# Shaping a nanobody against peptide deformylase

This site on peptide deformylase, from an unclassified member of the Flavobacteriales, mixes two kinds of chemistry. Phenylalanines and valines lie among acidic side chains and exposed backbone groups, so a binder has to cover nonpolar surface without leaving its polar neighbours short of partners.

Target sequence: MKLPIYIYGHPVLRKKCKIIDSSYPDLDNLITNMFDTMSGARGVGLAAPQVGLAIKLFLIDIHFIDEENNDEVFKFKRICINPEIIEKKETLQVRESEGCLSIPSLTGDVNRSNYIKVTYLDQNFKKCTEVLRGFSARVFQHEYDHLKGVLFIDYLSNEKRKMMKKKLKNIEKGKFEQLYPIVLKK

Starting nanobody sequence: EVQLLESGGGEVQPGGSLRLSCAASGFTGGFYVDSWYRQAPGKQREWVSVILDDENPKYAESVKGRFTISRDNAKNTLYLQMSSLRAEDTAVYYCARQTLNLNGARTGSWGQGTLVTVKP

Structure prediction before any mutation:
């Protein structure tokens, strides 16, 4: 089932998210719905605050499908519960354009490390440790920020934020092409 | 707009080698999924290889061990090194680039193709 995506301006996107454990109610169904939501919006990452829940959970789903044969030929798919970044190489910063399903129609250039070492729990609450590079590292850092109430626009220069001010107000009011279900502040 | 131009096709004997190039032009910032496809006469286009982040390329089973995909980001050029070529490798080879971003928007471009002919 596709869940509505919470849009910039909604307070949930600024909350500090809480750790969860295996007693969290209906977690498997939530994860399924979040994957459906992310796939329907054609996103590569989705954090729980973006579906209205201030908990330490996000998903990553980067894949390539052979459209001629409808076969999946590349896949990086992760369920990340209570994630932590335990190492980040600040000397490997890469500046690239980012967008966000909660901030539609708006992109900006963000510096992020091209190398991180992370831990998280999978859907069975089993501890996972891995090194991420490249696009996977960028997506992980982007979703990790959501759990801290940080949005990619927070990294933009004061000049860039000033130029986007009207666009951000329009987004808060739902003045954008709505390609998936959404929730606005009020 | 990204434009893709393949080159390096030609005629080769069985067991021979060729290196295909795919030059990209236009807007080039960001992360890309780059791939090679091929289409033999009268057949459906089939996937050959894909590369994301340059360290873990993937290959169709029919070309594993014989073909190598690589990318030179400084020259904005994708390569396909083909070796141990066989008659069934005869096809028009296409490169494709798909831009990755976090807001759900994806754009893709195809080249016009380069012909590889493996002759007895």
């Amino acid at each position: 089932m596709k869940l509505p995506i919470y849009i910039y301006g909604h307070p949930v996107l600024r909350k500090k998210c809480k750790i969860i454990d295996s007693s969290y109610p209906d977690l498997d169904n939530l994860i399924t719905n979040m994957f459906d939501t992310m796939s329907g919006a054609r996103g590569v990452g989705l954090a729980a605050p973006q579906v209205g829940l201030a908990i330490k959970l996000f998903l990553i789903d980067i894949h390539f499908i052979d459209e001629e044969n409808n076969d999946e030929v590349f896949k990086f798919k992760r369920i990340c519960i209570n994630p932590e970044i335990i190492e980040k190489k600040e000397t490997l910063q890469v500046r690239e354009s980012e967008g966000c399903l909660s901030i539609p129609s708006l992109t900006g250039d963000v510096n992020r490390s091209n190398y991180i070492k992370v831990t998280y729990l999978d859907q069975n609450f089993k501890k996972c440790t891995e090194v991420l590079r490249g696009f996977s590292a960028r997506v992980f850092q982007h979703e990790y920020d959501h759990l801290k109430g940080v949005l990619f626009i927070d990294y933009l220069s004061n000049e860039k934020r000033k130029m986007m001010k009207k666009k951000l107000k329009n987004i808060e009011k739902g003045k954008f092409e709505q390609l998936y279900p959404i929730v606005l502040k009020k | 707009e990204v434009q893709l131009l393949e080159s390096g096709g030609g005629e080769v004997q069985p067991g021979g080698s060729l290196r295909l190039s795919c030059a990209a032009s236009g807007f080039t910032g960001g992360f890309y999924v780059d791939s090679w496809y091929r289409q033999a006469p009268g057949k459906q286009r089939e996937w050959v290889s894909v590369i994301l982040d340059d360290e873990n390329p993937k290959y169709a089973e029919s070309v594993k061990g014989r073909f190598t995909i690589s990318r030179d980001n400084a020259k904005n050029t994708l390569y396909l090194q083909m070796s141990s070529l066989r008659a069934e490798d005869t096809a028009v080879y296409y490169c494709a680039r798909q831009t990755l971003n976090l807001n759900g928007a994806r754009t893709g471009s195809w080249g016009q193709g380069t012909l590889v002919t493996v002759k007895p």

Every structure here, and every gain, loss or lack of change in binding, is a computational estimate rather than a measurement. Residues are numbered sequentially along each chain, not by an antibody scheme. Each trial mutates the best design so far, called the reference, and is compared with it. The first reference is the starting nanobody, which meets the target with its framework and all three binding loops, CDR1 to CDR3.

## 1. Asn103Gln

Asn103Gln, in CDR3, leaves computed binding about the same. Both amides rest against target Gly99 and Cys100, and the longer glutamine adds a hydrogen bond to the backbone of target Leu106. Binder Tyr37 also gains one to target Asp66. These additions bring no clear benefit, and the reference keeps asparagine.

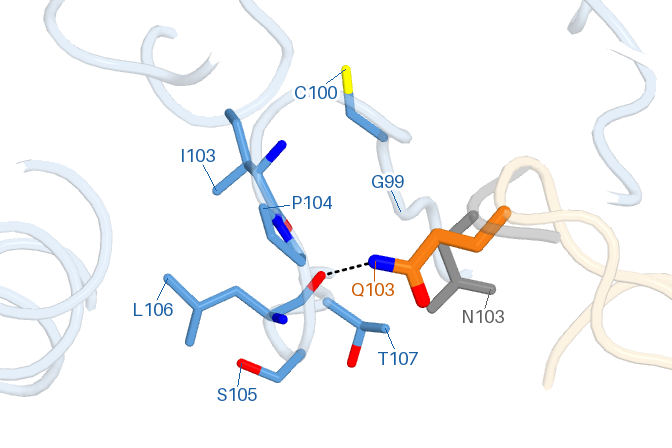
Asn103Gln near target Gly99, Cys100 and Leu106, with the old side chain in gray, the new one in orange and target residues in blue. Here and below, any dashes link polar atoms that lie close in one sampled model; the description keeps to bonds found in a majority of the models.

## 2. Leu52Lys/Leu100Ile/Gly104Lys

Leu52Lys/Leu100Ile/Gly104Lys is predicted to weaken binding and is set aside. In the reference, CDR2 Leu52 lies against target Phe74, CDR3 Leu100 lies against target Phe135, and binder Gly104 grazes target Arg42. The variant cannot be placed reliably. Lysine may be a poor neighbour for the phenylalanine or the arginine, but no mutation is isolated.

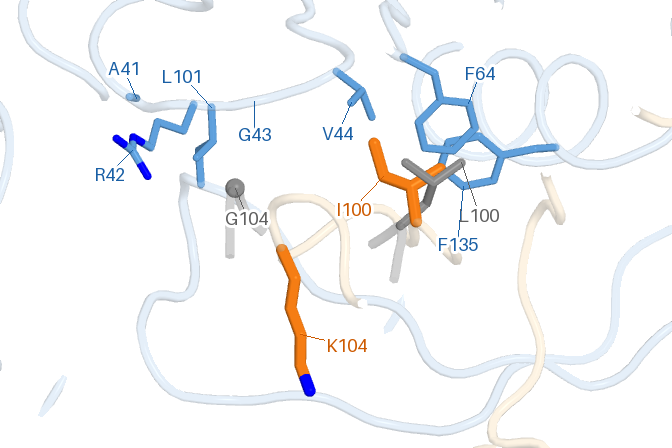
Leu100Ile and Gly104Lys with target Arg42, Val44 and Phe135.

## 3. Gln98Tyr/Ala105Glu/Gly108Tyr

With Gln98Tyr/Ala105Glu/Gly108Tyr, all in CDR3, predicted affinity increases, and the variant becomes the reference. Binder Gln98 only brushes target Phe64 and binder Gly108 has no lasting partner, whereas both tyrosines press against that ring. Position 105 makes no steady contact in either form.

The nanobody also shifts. Its Phe31 trades target Glu96, Gly134 and Arg138 for Phe74, its Leu100 reaches target Val44, and its Leu102 forms a backbone hydrogen bond with target Gly99. Aromatic packing plausibly drives the gain, though the credit belongs to the set.

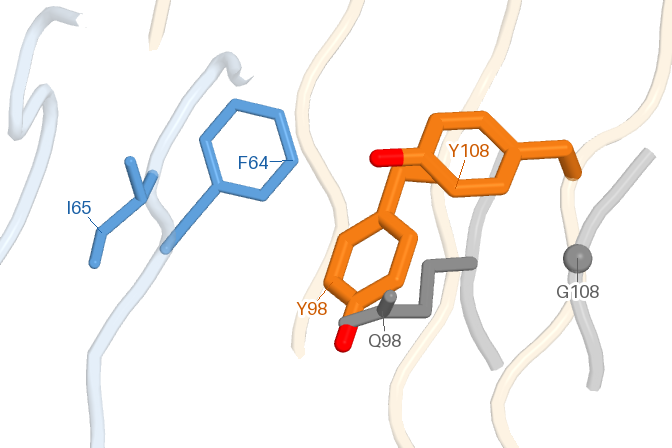
Gln98Tyr and Gly108Tyr with target Phe64 and Ile65.

## 4. Leu52Tyr/Tyr98Leu/Asn103His

Leu52Tyr/Tyr98Leu/Asn103His sends computed binding sharply down and is dropped. In the reference, binder Leu52 and Tyr98 cover target Phe74 and Phe64 respectively, while binder Asn103 now hydrogen-bonds to target Ser97. All three interactions are at risk, but without a dependable model of the variant, the loss cannot be apportioned.

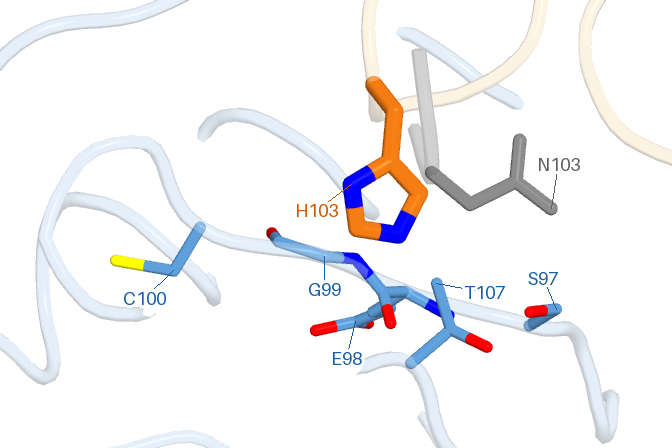
Asn103His, laid onto the reference pose, with target Ser97, Glu98 and Thr107.

## 5. Gly30Ile/Phe31Ile/Leu100Ile

The Gly30Ile/Phe31Ile/Leu100Ile variant is predicted to bind much more weakly and is not kept. In CDR1, Ile30 meets target Ser97 and Arg138 in place of glycine's backbone hydrogen bond to target Glu96. Binder Ile31 keeps target Phe135 but exchanges Phe64 and Phe74 for Val44. Binder Ile100 leaves target Phe135 and scarcely reaches Val44.

As the nanobody moves, its Leu102 loses target Gly99, Phe135 and Arg138. Isoleucine branches close to the backbone, which may distort these loops.

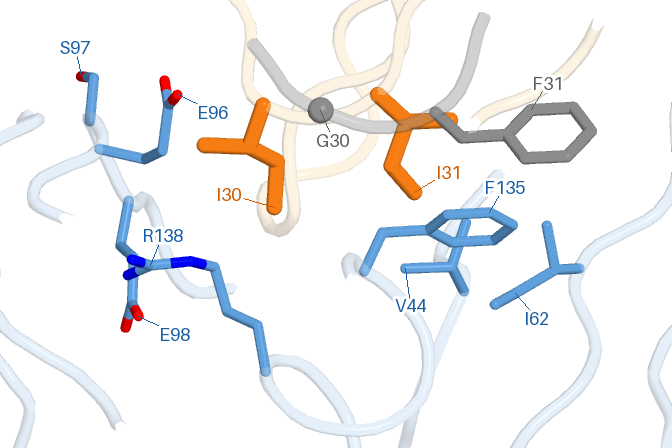
Gly30Ile and Phe31Ile with target Val44, Glu96, Phe135 and Arg138.

## 6. Phe31Tyr/Tyr98Leu/Tyr108Gln

Phe31Tyr/Tyr98Leu/Tyr108Gln is predicted to be highly damaging, so the reference stands. All three original binder rings touch target Phe64. Removing two and adding a hydroxyl to the third probably spoils this nonpolar cluster, although no trustworthy structure of the variant emerges to show how.

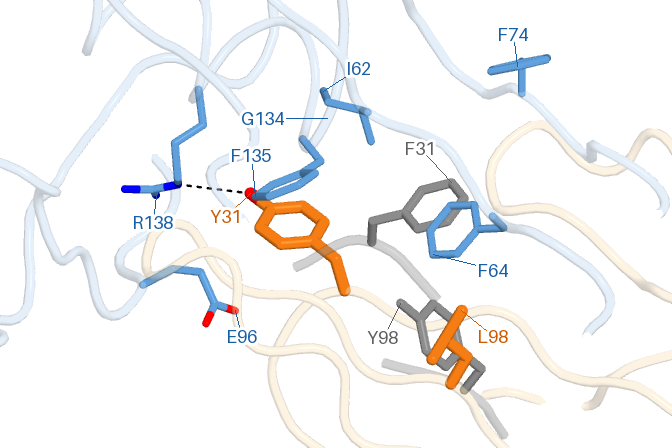
Phe31Tyr and Tyr98Leu with target Phe64, Phe74 and Phe135.

## 7. Leu102Asp

Leu102Asp, in CDR3, greatly decreases predicted affinity and is discarded. The leucine nestles among target Glu98, Phe135, Arg138, Val139 and His142, while the aspartate variant finds no well-defined position. Burying a carboxylate beside target Glu98 is probably costly, even with an arginine nearby.

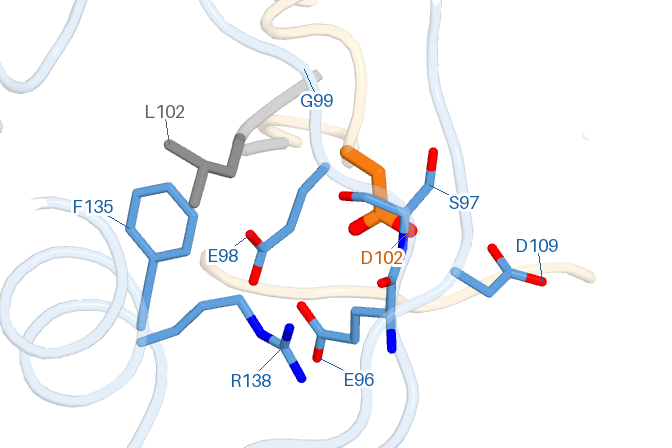
Leu102Asp, laid onto the reference pose, with target Glu98, Phe135 and Arg138.

## 8. Val50Ile

Val50Ile, in CDR2, is predicted to be tolerated, with binding essentially unchanged. Valine touches target Val73, and the slightly larger isoleucine reaches target Phe64 as well. There appears to be room for the extra carbon but little reward for it, and valine stays.

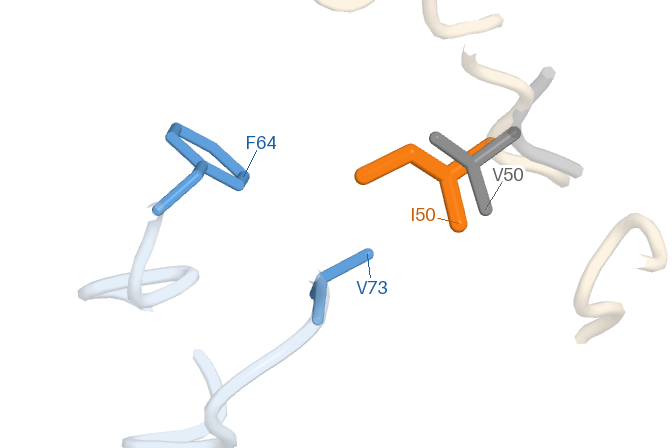
Val50Ile with target Phe64 and Val73.

## 9. Tyr98Leu

Tyr98Leu alone is predicted to weaken binding severely, so tyrosine is retained. Its ring lies against target Phe64, and with leucine the complex is no longer modelled with confidence. Nonpolar character seems insufficient here, and the ring's reach or flat face may be what counts. This mutation could by itself account for the losses in trials 4 and 6, though that does not clear its companions.

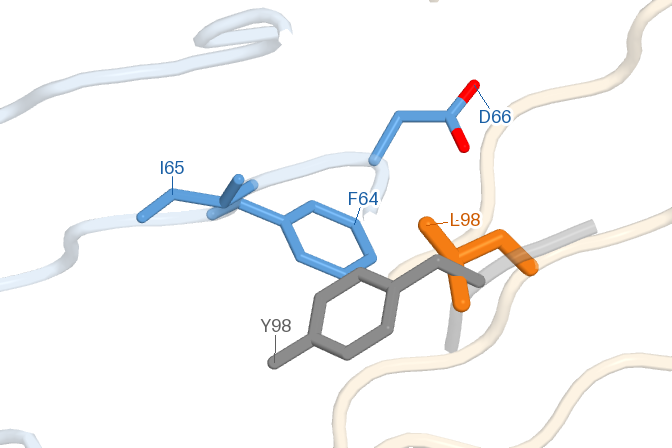
Tyr98Leu with target Phe64, Ile65 and Asp66.

## 10. Tyr98Ile/Tyr108His

With Tyr98Ile/Tyr108His, computed binding goes down steeply, and both tyrosines stay. Binder Ile98 still touches target Phe64, but binder His108 loses that contact. Binder Val50 leaves target Val73, and the hydrogen bonds from binder Leu102 and Asn103 to target Gly99 and Ser97 disappear. One or both tyrosines may therefore help seat the rest of CDR3.

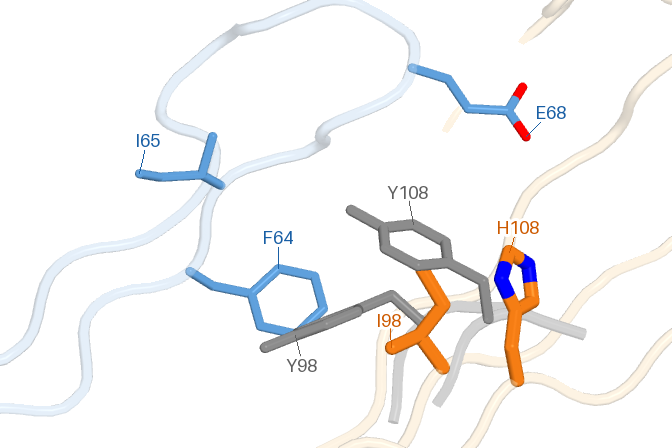
Tyr98Ile and Tyr108His with target Phe64, Ile65 and Glu68.

## 11. Phe31Thr/Leu100Glu/Leu102Ile

The Phe31Thr/Leu100Glu/Leu102Ile variant is predicted to bind far more weakly and is passed over. The three original side chains converge on target Phe135 from CDR1 and CDR3. The variant's placement is uncertain, but a small polar residue, a charge and altered branching together seem ill suited to that greasy surface.

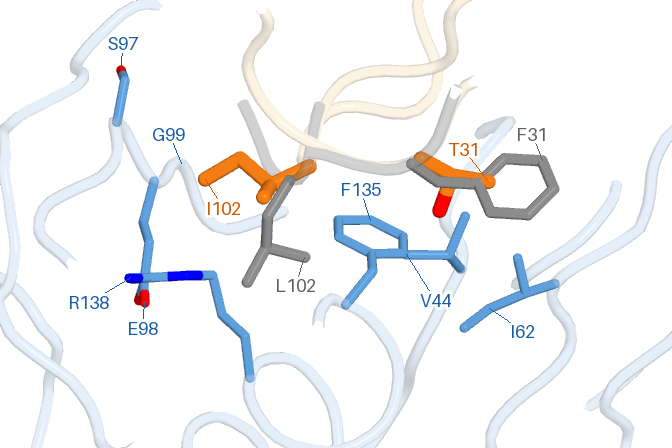
Phe31Thr and Leu102Ile, laid onto the reference pose, with target Val44, Phe135 and Arg138.

## 12. Gly30Ala

Gly30Ala, in CDR1, decreases predicted affinity, and glycine remains. Glycine's backbone hydrogen-bonds to target Glu96, whereas alanine only skims target Glu96 and Phe135. Isoleucine also lacks this bond in trial 5, suggesting that it needs the close approach or backbone geometry that glycine allows.

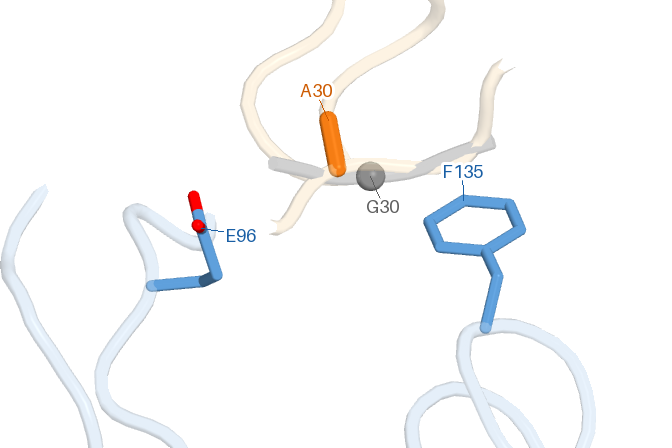
Gly30Ala with target Glu96 and Phe135.

## 13. Leu102Tyr

Leu102Tyr is predicted to be very damaging and is not adopted. Tyrosine keeps most of leucine's neighbours and adds target Val44, but loses target Arg138 and the backbone bond with target Gly99. Binder Leu100 also parts from target Phe135, and binder Asn103 from target Ser97. The larger ring apparently fits only by unsettling the loop around it.

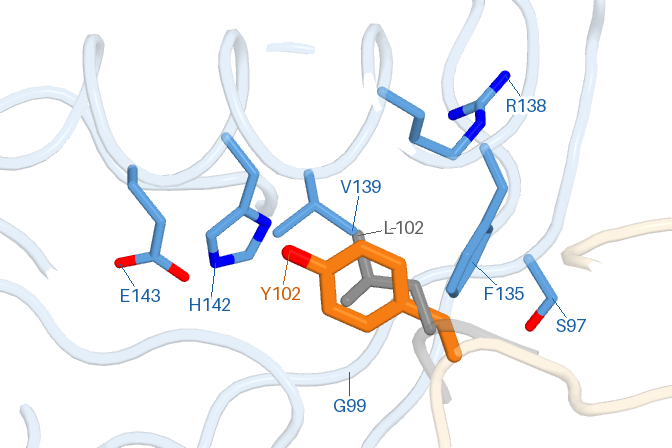
Leu102Tyr with target Gly99, Phe135, Val139 and His142.

## 14. Phe31Leu

Phe31Leu, in CDR1, is predicted to strengthen binding and is carried into the reference. Leucine touches the same target rings as phenylalanine: Phe64, Phe74 and Phe135. The nanobody repositions, bringing its Phe27 against target Arg95 and Glu96 and moving its Val33 from target Phe64 to Val73. Binder Val50 and Leu52 lose target Val73 and Phe74 respectively.

A smaller nonpolar side chain may settle more easily among the rings, but these mixed changes do not fully explain the gain.

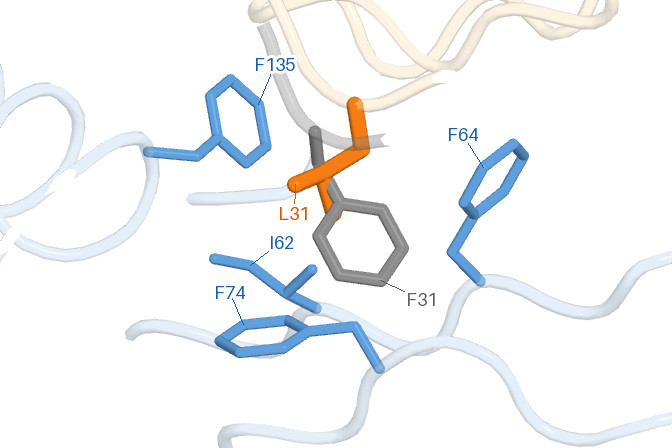
Phe31Leu with target Phe64, Phe74 and Phe135.

## 15. Thr28Lys/Val33Tyr

With Thr28Lys/Val33Tyr, both in CDR1, computed binding goes up, and both mutations join the reference. Binder Thr28 hardly reaches target Glu96, whereas lysine forms a salt bridge with target Asp109 and lies against target Ser97, their backbones hydrogen-bonded. Binder Tyr33 keeps valine's contact with target Val73, extends across target Phe64 and Asp66, and hydrogen-bonds to the backbone of target Glu67.

Binder Phe27 gives up its recent contacts, and binder Lys58 its packing against target Asp71. Both new residues can combine packing with a polar bond, which seems to suit this mixed surface, but their separate contributions are unknown.

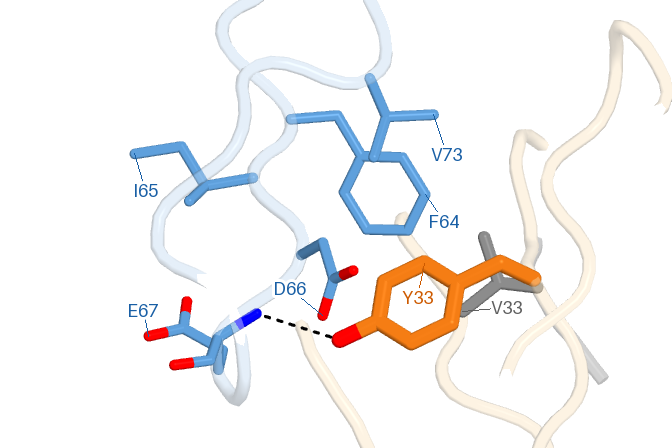
Val33Tyr with target Phe64, Asp66, Glu67 and Val73.

## 16. Gly29Arg/Tyr98Leu/Leu100Tyr

Gly29Arg/Tyr98Leu/Leu100Tyr brings a large decrease in predicted affinity and is left behind. In the reference, CDR1 Gly29 grazes target Glu96, binder Tyr98 both covers target Phe64 and hydrogen-bonds to target Glu67, and binder Leu100 sits among target Val44, Phe64 and Phe135. The variant yields no reliable complex. Trial 9 makes Tyr98Leu a likely contributor, leaving the other two mutations unresolved.

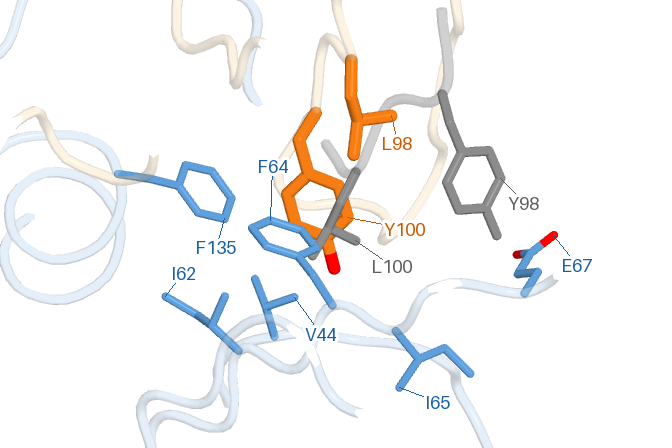
Tyr98Leu and Leu100Tyr with target Val44, Phe64, Glu67 and Phe135.

## 17. Leu100Ser

Leu100Ser, in CDR3, is predicted to weaken binding greatly, so leucine is kept. Leucine bridges target Val44, Phe64 and Phe135, and with serine the nanobody's position becomes uncertain. A short, polar side chain presumably leaves this hydrophobic space unfilled.

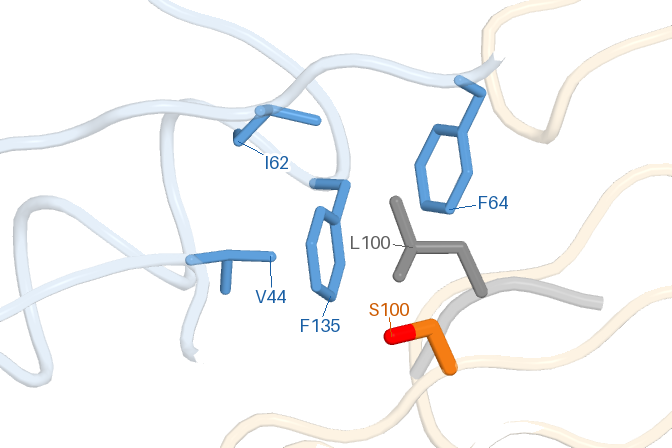
Leu100Ser with target Val44, Phe64 and Phe135.

## 18. Gly29Asp/Val50Ile/Asn103Ile

The Gly29Asp/Val50Ile/Asn103Ile variant is predicted to bind much more weakly, and the reference holds. Binder Asp29 only brushes target Glu96 and Ser97, while binder Ile50 makes firmer contact with target Asp66. Binder Ile103 touches target Gly99 and Cys100 but lacks asparagine's hydrogen bond to the Cys100 backbone. Binder Lys28 also loses its backbone bond with target Ser97.

Since Val50Ile is neutral on an earlier reference, the lost bonds or repulsion between the aspartate and target Glu96 are likelier causes, though neither is isolated.

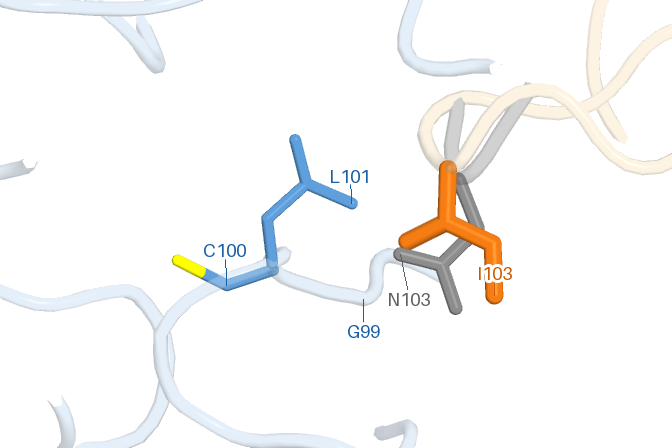
Asn103Ile with target Gly99, Cys100 and Leu101.

## The resulting design

The best design in the series comes from trial 15 and carries Thr28Lys/Phe31Leu/Val33Tyr/Gln98Tyr/Ala105Glu/Gly108Tyr. It is predicted to bind far more tightly than the start, and its interface is modelled with confidence.

Final sequence: EVQLLESGGGEVQPGGSLRLSCAASGFKGGLYYDSWYRQAPGKQREWVSVILDDENPKYAESVKGRFTISRDNAKNTLYLQMSSLRAEDTAVYYCARYTLNLNGERTYSWGQGTLVTVKP

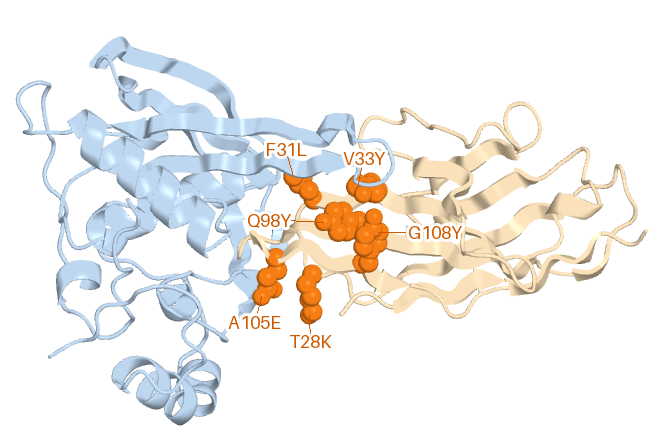
The final complex, with the target in pale blue, the binder in pale orange and side chains that differ from the start as orange spheres.

## What this target wants from a binder

The predictions favor a closely fitted nonpolar core. Binder Leu31 sits among target Phe64, Phe74 and Phe135, binder Leu100 spans target Val44, Phe64 and Phe135, and binder Leu102 lies along the target helix bearing Phe135, Arg138 and His142. Shape appears to matter, since leucine is preferred to the aromatic residues tried at binder positions 31 and 102, while tyrosine is strongly preferred to leucine at 98, against target Phe64.

Around this core, the predictions favor glycine at binder position 30 for its backbone bond to target Glu96. Binder Lys28, paired with target Asp109, and binder Tyr33 and Tyr108 are supported only as parts of combinations. Binder positions 50 and 103 accept conservative changes on the references tested.

The changes to avoid, by these predictions, are serine at binder position 100, aspartate or tyrosine at 102, a side chain at 30 and loss of the ring at 98. An added contact does not guarantee a computed gain, so each mutation is best judged by what happens across the whole interface.